# Side-chain replacements in a minibinder against a bacterial S9 peptidase domain

The target, from a bacterial peptidase S9 prolyl oligopeptidase catalytic domain-containing protein, has the sequence: MKVLSTKKILQWDFIDSNRFGIWGWSGGGSMSLNCIFKYPDIYKTAISVAPVGDLKLYDTIYEERYMGLPSTNPDGYKNGSPVNFAHQLKGNLLIIHGTGDDNVHYQNSEVVINKLIKHNKIFSMMAYPNRSHGIYEGRNTYRHVYETMLNYLENNL

The starting binder, of 66 residues, has the sequence: MRRFSIIAVPENGDGSAFVLELPEDNRSRRRAAILDMMMRGGTSFEEVERIRAPDGDEIVIARPAR

Predicted complex (target, then binder):
Amino acid sequence: MKVLSTKKILQWDFIDSNRFGIWGWSGGGSMSLNCIFKYPDIYKTAISVAPVGDLKLYDTIYEERYMGLPSTNPDGYKNGSPVNFAHQLKGNLLIIHGTGDDNVHYQNSEVVINKLIKHNKIFSMMAYPNRSHGIYEGRNTYRHVYETMLNYLENNL
Amino acid sequence: MRRFSIIAVPENGDGSAFVLELPEDNRSRRRAAILDMMMRGGTSFEEVERIRAPDGDEIVIARPAR
């Protein structure tokens, strides 16, 4: 869906297809992973903050409301979970997650990271100890997150 | 061929993503534009185009205001 629109955009003469990136937080983090994993020839760089790596690991009530149960919608869970596409990574990926996240548990990043390692994919990671989903606890935390992201985009776009 | 960087910013499930045309020739302006997009939602950007996908998603194409 975002890929279809992106392909049209990349045909424009002022767009540099080698410098195309994506970033997002929470659901946007999950989308960033899905984009760079599923369409590695389009997205060169992604930053994913606090992502849902595997929909089976996230809040069951939310998943049932929008996707149904895994047993009744296996393709939706498979296609919506970034962990299943991590082996396709070609570009630059930065994953950021607070280790105390009680909304999207840190395990969601760990399953993606483990899959990336299994397939010998090189990526970057910044873990924020005991920070929550918003990654704001403690002096300088929020500033540190954005400076980390800014530097990554500058170096890889 | 122009040389621009594009950053899509997906919002939680129902927001628009922005595709940003970043200034190639000025590091300070490029850094400021990226920071504005990430912290303030792109308040210093002007809309170039909107694209509506068949599934109802809307993508806003934007560039830094001159």

The site on the target comprises a strand (Phe20 to Trp25), loop residues including Trp12, Phe14 and Arg19, and several helices, one bearing Tyr146, Leu150 and Glu154. All structures and effects described here are computational predictions, with no experimental test behind them. Each variant is compared with the baseline, the best design up to that point. The first baseline is the starting binder, which cannot be placed reliably on the target.

## 1. L35K+E49D

The predicted effect of L35K+E49D on binding is neutral. The variant does adopt a defined position, with binder Lys35, in the first helix, against target Leu150 and binder Asp49, in the third strand, against target Trp12. Both pair a charged side chain with a largely nonpolar one, which may offer little reward. Neither replacement is kept.

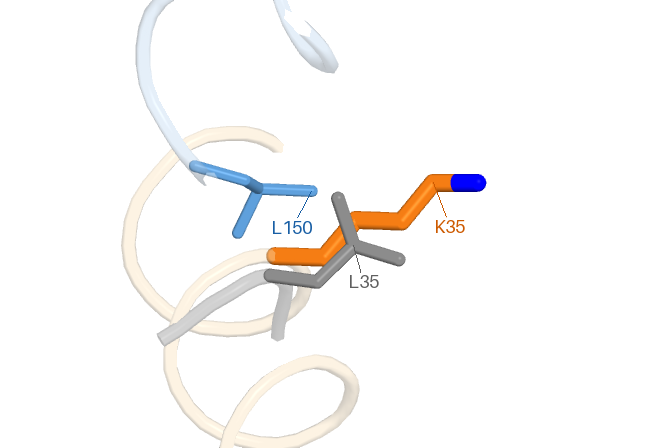
L35K beside target Leu150, with the old side chain gray, the new one orange and target residues blue. Only one of the repeated predictions is pictured each time, with dashes for its possible hydrogen bonds; the description keeps to bonds found in a majority of the models.

## 2. A17R+R31K+D57E

The A17R+R31K+D57E change is predicted to be neutral for binding. It adds a positive charge to the binder's second strand and makes charge-preserving exchanges in the first helix and fourth strand. Placement remains uncertain, so no contacts can be interpreted, and the baseline stands.

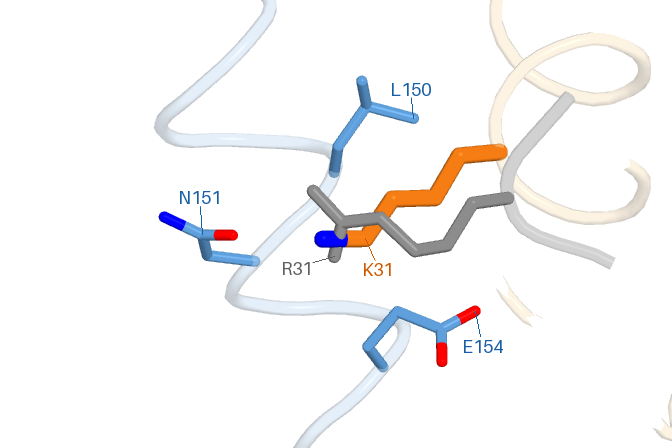
R31K with target Leu150, Asn151 and Glu154.

## 3. I6K+A8E+D55H

I6K+A8E+D55H on the target: probable impairment. Two nonpolar side chains in the binder's first strand become charged, and a loop aspartate becomes histidine. Charges are costly to bury, but with neither design reliably positioned, that explanation is conjecture. The variant is discarded.

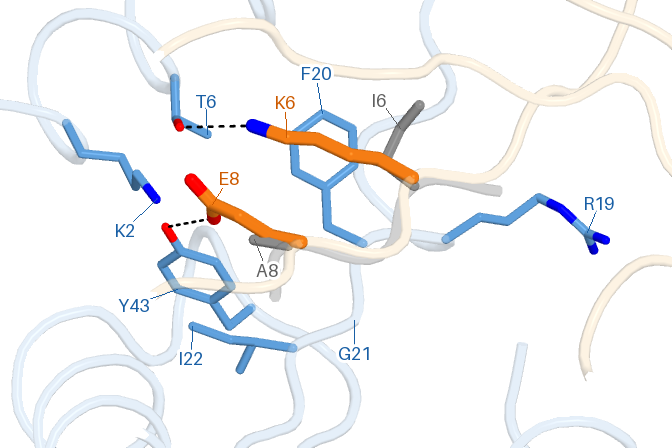
I6K and A8E near target Arg19, Phe20, Gly21 and Ile22.

## 4. E24K+R27V

Change: E24K+R27V. Predicted effect on the binder's hold on the target: looser. A binder loop reverses a charge, and the first helix trades an arginine for valine, a generally poor helix former. The binding geometry is still unresolved and supplies no explanation. The starting binder remains the baseline.

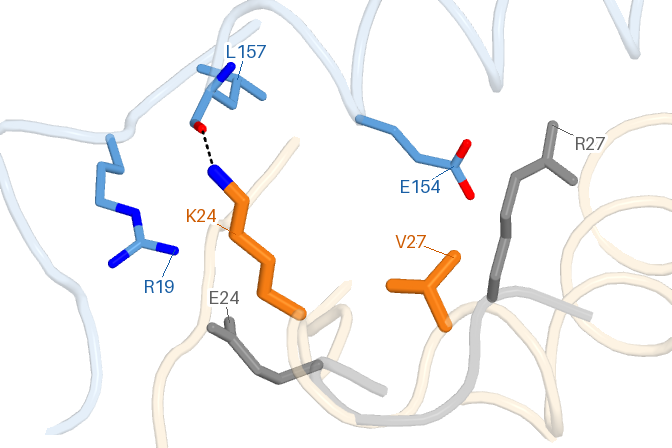
E24K and R27V near target Arg19, Glu154 and Leu157, with the old binder superposed on the new pose.

## 5. M38L+I51M

Modeling suggests that, upon M38L+I51M, the binder gains affinity for the target. A defined complex emerges, in which binder Leu38, on the first helix, nestles among target Trp23, Tyr146, Met149, Leu150 and Leu153. Binder Met51, on the third strand, lies against target Trp12. Leucine is less flexible than methionine and plausibly suits this hydrophobic pocket, although the contributions of the two replacements cannot be separated. This variant becomes the baseline.

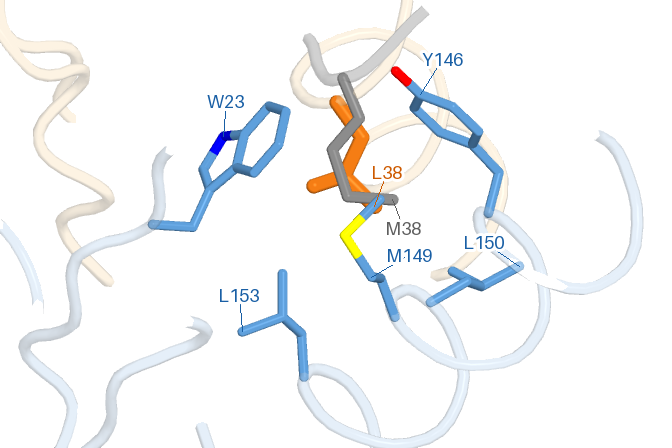
M38L among target Trp23, Tyr146, Met149, Leu150 and Leu153.

## 6. M39Q+P64L+R66Q

The M39Q+P64L+R66Q combination is predicted to stabilize the complex. Binder Gln39 rests against target Tyr146, as methionine did, while binder positions 64 and 66 make no lasting target contact before or after. The binder also shifts: its Phe4 leaves target Phe14 and Asp16 for target Arg19 and Leu157, and its Arg2 succeeds its Arg3 beside the like-charged target Arg19. The new seating may account for the gain, but cannot be traced to one replacement. All three are carried forward.

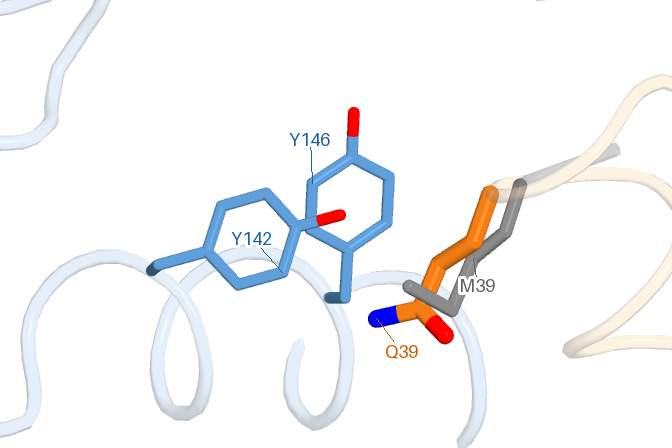
M39Q with target Tyr142 and Tyr146.

## 7. S5R+R29A

The predicted effect of S5R+R29A on binding is detrimental. In the baseline, binder Ser5 touches target Ile15 and Phe20 and forms backbone hydrogen bonds with target Arg19 and Gly21, pairing the binder's first strand with the target's. Arginine loses these interactions and sits close to the positive charge of target Arg19, and the binder shifts. Binder position 29 stays off the interface, so disturbed strand pairing is the likelier cause. The baseline is retained.

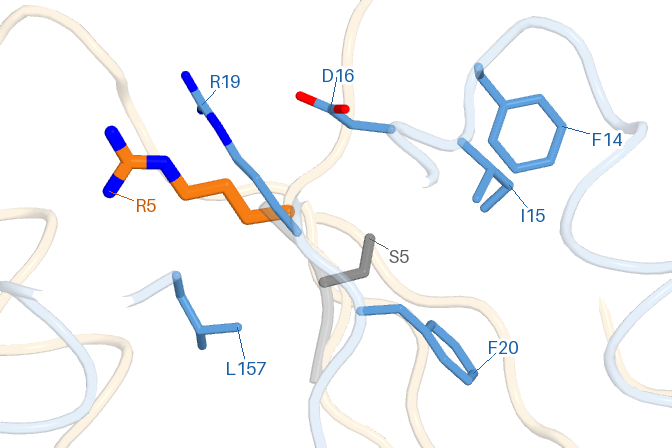
S5R with target Phe14, Ile15, Asp16, Arg19, Phe20 and Leu157.

## 8. I7V+L35F

The I7V+L35F change is expected to hurt binding. Binder Val7 preserves isoleucine's contacts with target Phe20 and Ile22 and its backbone hydrogen bonds to target Gly21 and Trp23. Binder Phe35, like leucine, only grazes target Tyr146 and Leu150. However, the binder moves, and its Ser5 loses a backbone bond to target Arg19 and contact with target Phe20. That loosening may outweigh a new contact between binder Met37 and target Trp23. The pair is not adopted.

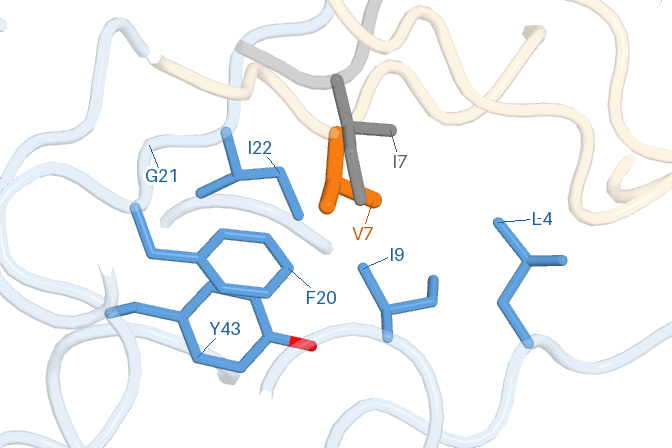
I7V with target Leu4, Ile9, Phe20, Gly21, Ile22 and Tyr43.

## 9. S5R+I7V+N26L

S5R+I7V+N26L on the target: probable severe impairment. The binder no longer has a dependable position, so the strand pairing through its residues 5 and 7 cannot be recognized. The replaced loop residue, binder Asn26, had no persistent target contact. Arginine at binder position 5 is again a suspect, though it does not act alone here. The baseline is unchanged.

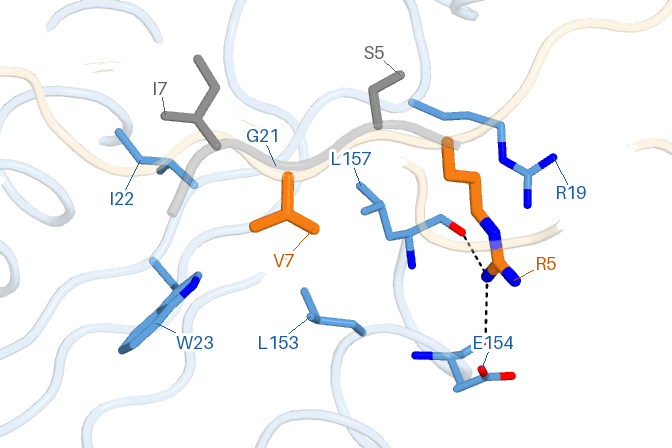
I7V and S5R near target Arg19, Gly21, Ile22, Trp23 and Leu157.

## 10. N12A+L35F

Change: N12A+L35F. Predicted effect on the binder's hold on the target: looser. Binder loop position 12 remains away from the target, and binder Phe35 now leans fully on target Tyr146. Binder Gln39 gives up that tyrosine and hydrogen-bonds to target Tyr142, while binder Val19 reaches target Ile15. This exchange of contacts does not clearly explain the loss. Neither replacement is kept.

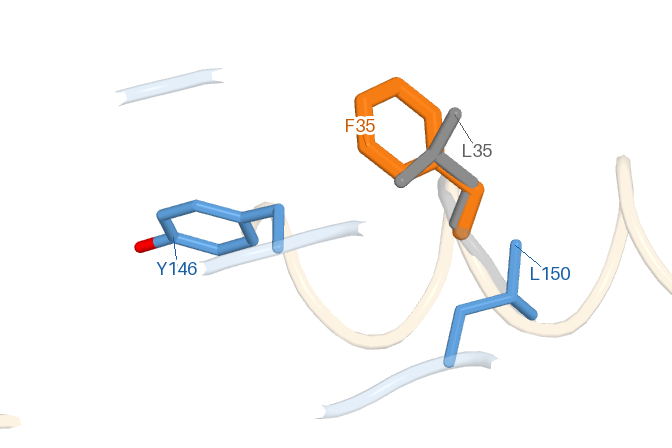
L35F with target Tyr146 and Leu150.

## 11. I7E+Q39Y

Modeling suggests that, upon I7E+Q39Y, the binder retains about the same affinity for the target. Binder Glu7 keeps the strand contacts of isoleucine and adds a salt bridge to target Lys2 and a hydrogen bond to target Thr6. Binder Tyr39 touches target Tyr142 as well as Tyr146. Binder Pro10 and Glu11 gain backbone bonds in the region of target Gly27 and Gly28, but binder Ile6 loses target Gly21 and Ile22. That loss, with the cost of partly burying a carboxylate, may offset the additions. The baseline stands.

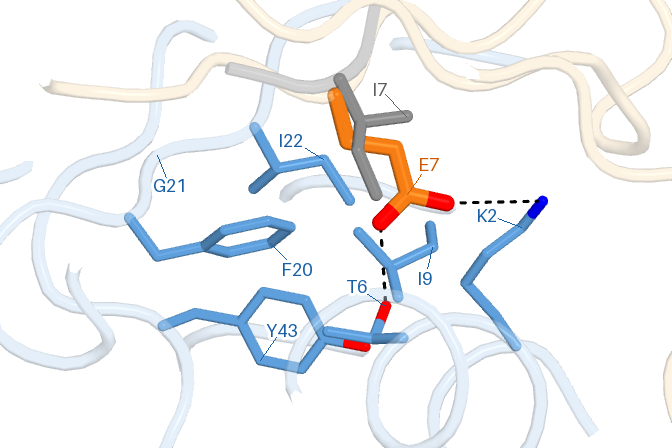
I7E with target Lys2, Thr6, Phe20, Gly21 and Ile22.

## 12. R31D+E49Q

The R31D+E49Q combination is predicted to destabilize the complex greatly. In the baseline, binder Arg31 lies along target Leu150, hydrogen-bonds to target Asn151 and forms a salt bridge with target Glu154, whereas binder Glu49 merely brushes target Phe14. The variant cannot be placed reliably. Aspartate is shorter than arginine and would face target Glu154 with a like charge, making R31D the more plausible cause. The variant is discarded.

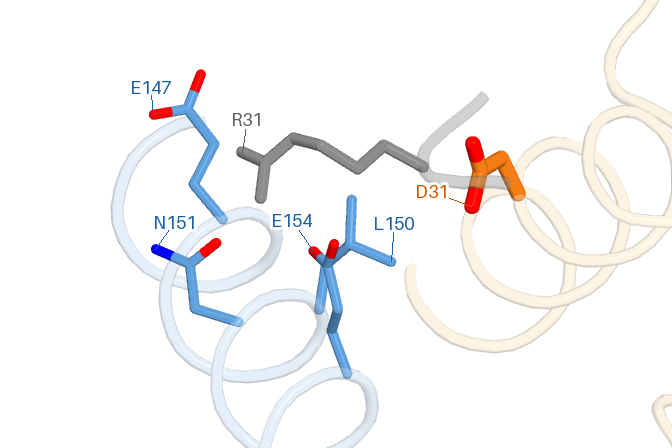
R31D with target Glu147, Leu150, Asn151 and Glu154.

## 13. I7V+G15A

The predicted effect of I7V+G15A on binding is strongly favorable. Binder Val7 maintains the contacts with target Phe20 and Ile22 and the backbone pairing, and binder Ala15, in a loop, makes slight contact with target Leu4. Binder Arg3 gains a hydrogen bond to the backbone of target Asp13, while binder Ile6 loses target Gly21 and Trp23.

These modest differences do not readily explain so large a gain. Alanine may stiffen the loop, but G15A is not tested alone, and I7V also appeared in the unfavorable variants 8 and 9. Both replacements enter the baseline.

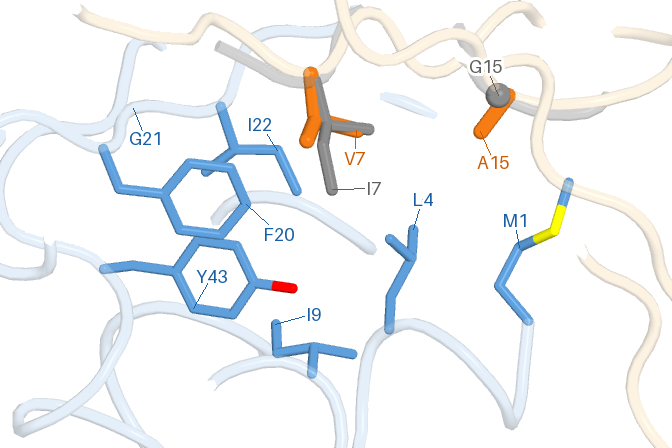
I7V and G15A with target Met1, Leu4, Phe20, Gly21 and Ile22.

## 14. L35F+A65P

The L35F+A65P change is expected to hurt binding substantially. Binder Phe35 skims target Tyr146 and Leu150 just as leucine does, and binder position 65 remains clear of the target. Binder Glu11 loses its contact with target Ser26, which seems too little to explain the result. The baseline is retained.

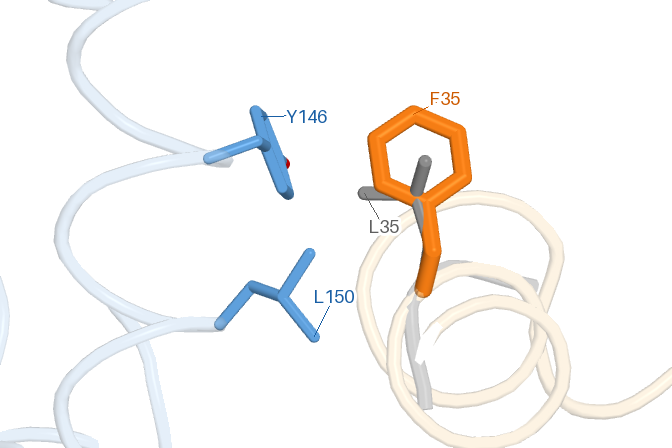
L35F beside target Tyr146 and Leu150.

## 15. E11N+Q39Y

E11N+Q39Y on the target: probable severe impairment. Binder loop residue 11 exchanges contact with target Ser26 for a hydrogen bond to the backbone of target Gly27. Binder Tyr39 again spans target Tyr142 and Tyr146, and binder Arg2 no longer lies against target Arg19. Since Q39Y was part of the neutral variant 11, suspicion leans toward E11N, but the baseline and the accompanying replacement both differ. Neither is carried forward.

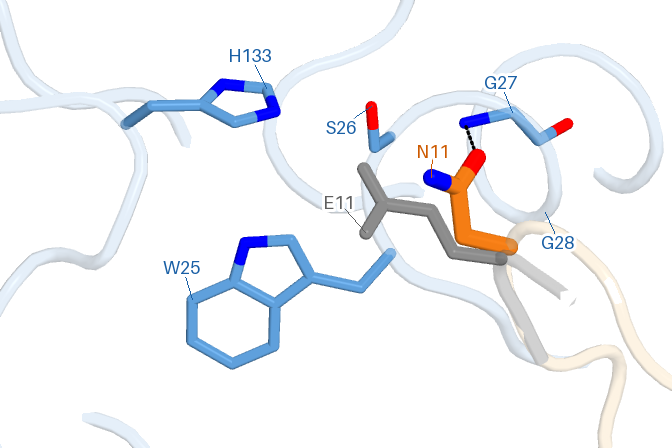
E11N with target Trp25, Ser26, Gly27, Gly28 and His133.

## 16. L35F+G42L+E47V

Change: L35F+G42L+E47V. Predicted effect on the binder's hold on the target: much looser. Binder Phe35 remains marginal to target Tyr146 and Leu150, and binder positions 42 and 47 stay outside the interface, so the contacts offer no explanation. Replacing a loop glycine could strain the binder's own fold. The baseline is unchanged.

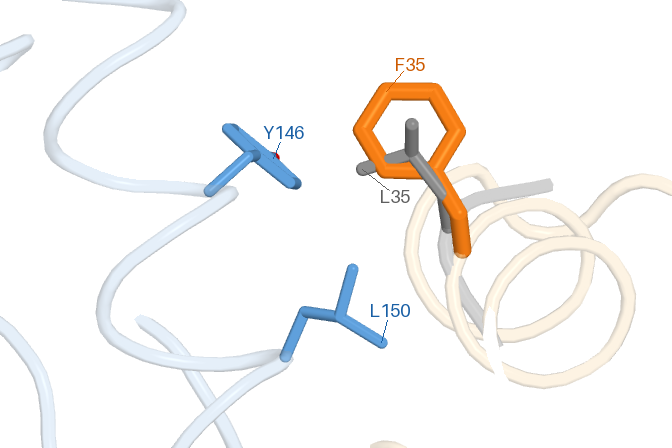
L35F alongside target Tyr146 and Leu150.

## 17. S5R+A8G

Modeling suggests that, upon S5R+A8G, the binder loses much of its affinity for the target. Binder Arg5 forfeits serine's backbone bonds to target Arg19 and Gly21, lying instead against target Arg19 and Leu157 and hydrogen-bonding to the latter's backbone. Binder Gly8 trades alanine's packing against target Trp23 for backbone bonds with target Gly21 and Trp23, suggesting that the strand has slipped out of register. Binder Arg2 and Arg3 also lose hydrogen bonds, and a new salt bridge from binder Glu24 to target Arg19 apparently fails to compensate. The variant is discarded.

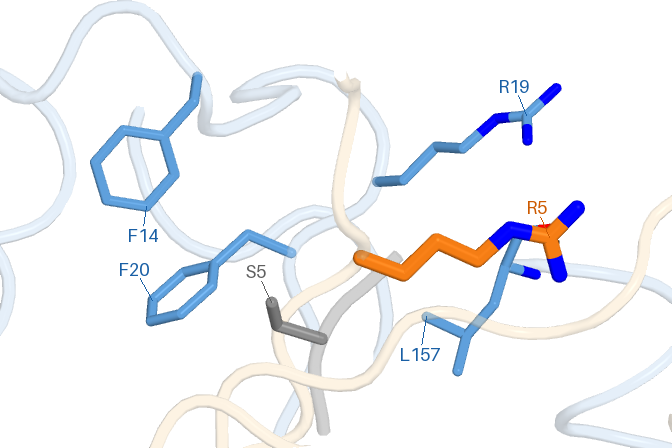
S5R with target Phe14, Arg19, Phe20 and Leu157.

## 18. V7I+L38I

The V7I+L38I combination is predicted to destabilize the complex greatly. Binder Ile7 keeps valine's contacts and adds target Leu4, and binder Ile34 gains target Glu154. Binder Ile38 stays in the hydrophobic pocket but no longer reaches target Leu153. Isoleucine branches closer to the backbone than leucine and may fit both pocket and helix less well, although reversing I7V could also contribute. The baseline stands.

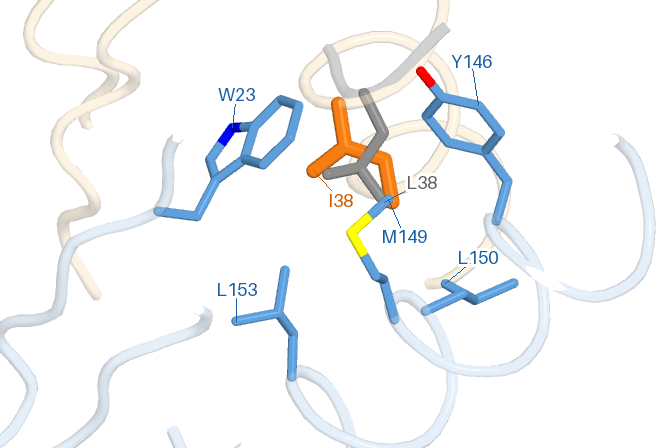
L38I among target Trp23, Tyr146, Met149, Leu150 and Leu153.

## Final design and interface requirements

The best design is variant 13, which carries I7V+G15A+M38L+M39Q+I51M+P64L+R66Q. It has a confidently modeled interface and is predicted to bind far better than the starting binder.

Its sequence is: MRRFSIVAVPENGDASAFVLELPEDNRSRRRAAILDMLQRGGTSFEEVERMRAPDGDEIVIARLAQ

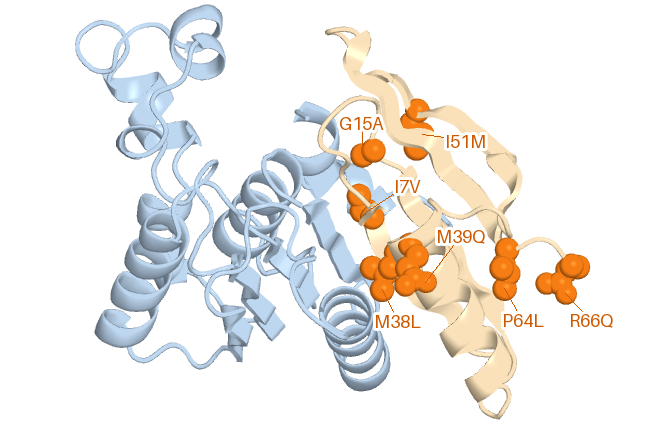
The final complex, with the target pale blue, the binder pale orange and side chains that differ from the start as orange spheres.

The predictions favor a binder whose first strand pairs with target Arg19 to Trp23 through the backbone of binder Ser5, Val7 and Val9. The best design has a small side chain at position 5 and compact nonpolar ones at 7 to 9, although glutamate at 7, within reach of target Lys2, is tolerated alongside Q39Y. Binder Phe4 and Ile6 add hydrophobic contact with target Leu157.

On the binder's helix, the predictions favor leucine at 38 for the pocket between target Trp23 and Leu153, supported by nonpolar Ile34 and Met37, with Gln39 against target Tyr146. Positive side chains, here binder Arg27, Arg30 and Arg31, complement target Glu154. Nonpolar binder Val19, Met51 and Ile61 cover target Trp12 and Phe14.

Binder replacements to avoid are arginine at 5, beside target Arg19, and phenylalanine at 35, each of which recurs only in variants predicted to bind worse. Single variants also argue against aspartate at 31, isoleucine at 38, asparagine at 11 and glycine at 8. Because every variant combines replacements, these preferences are inferences, and added contacts alone do not ensure better predicted binding.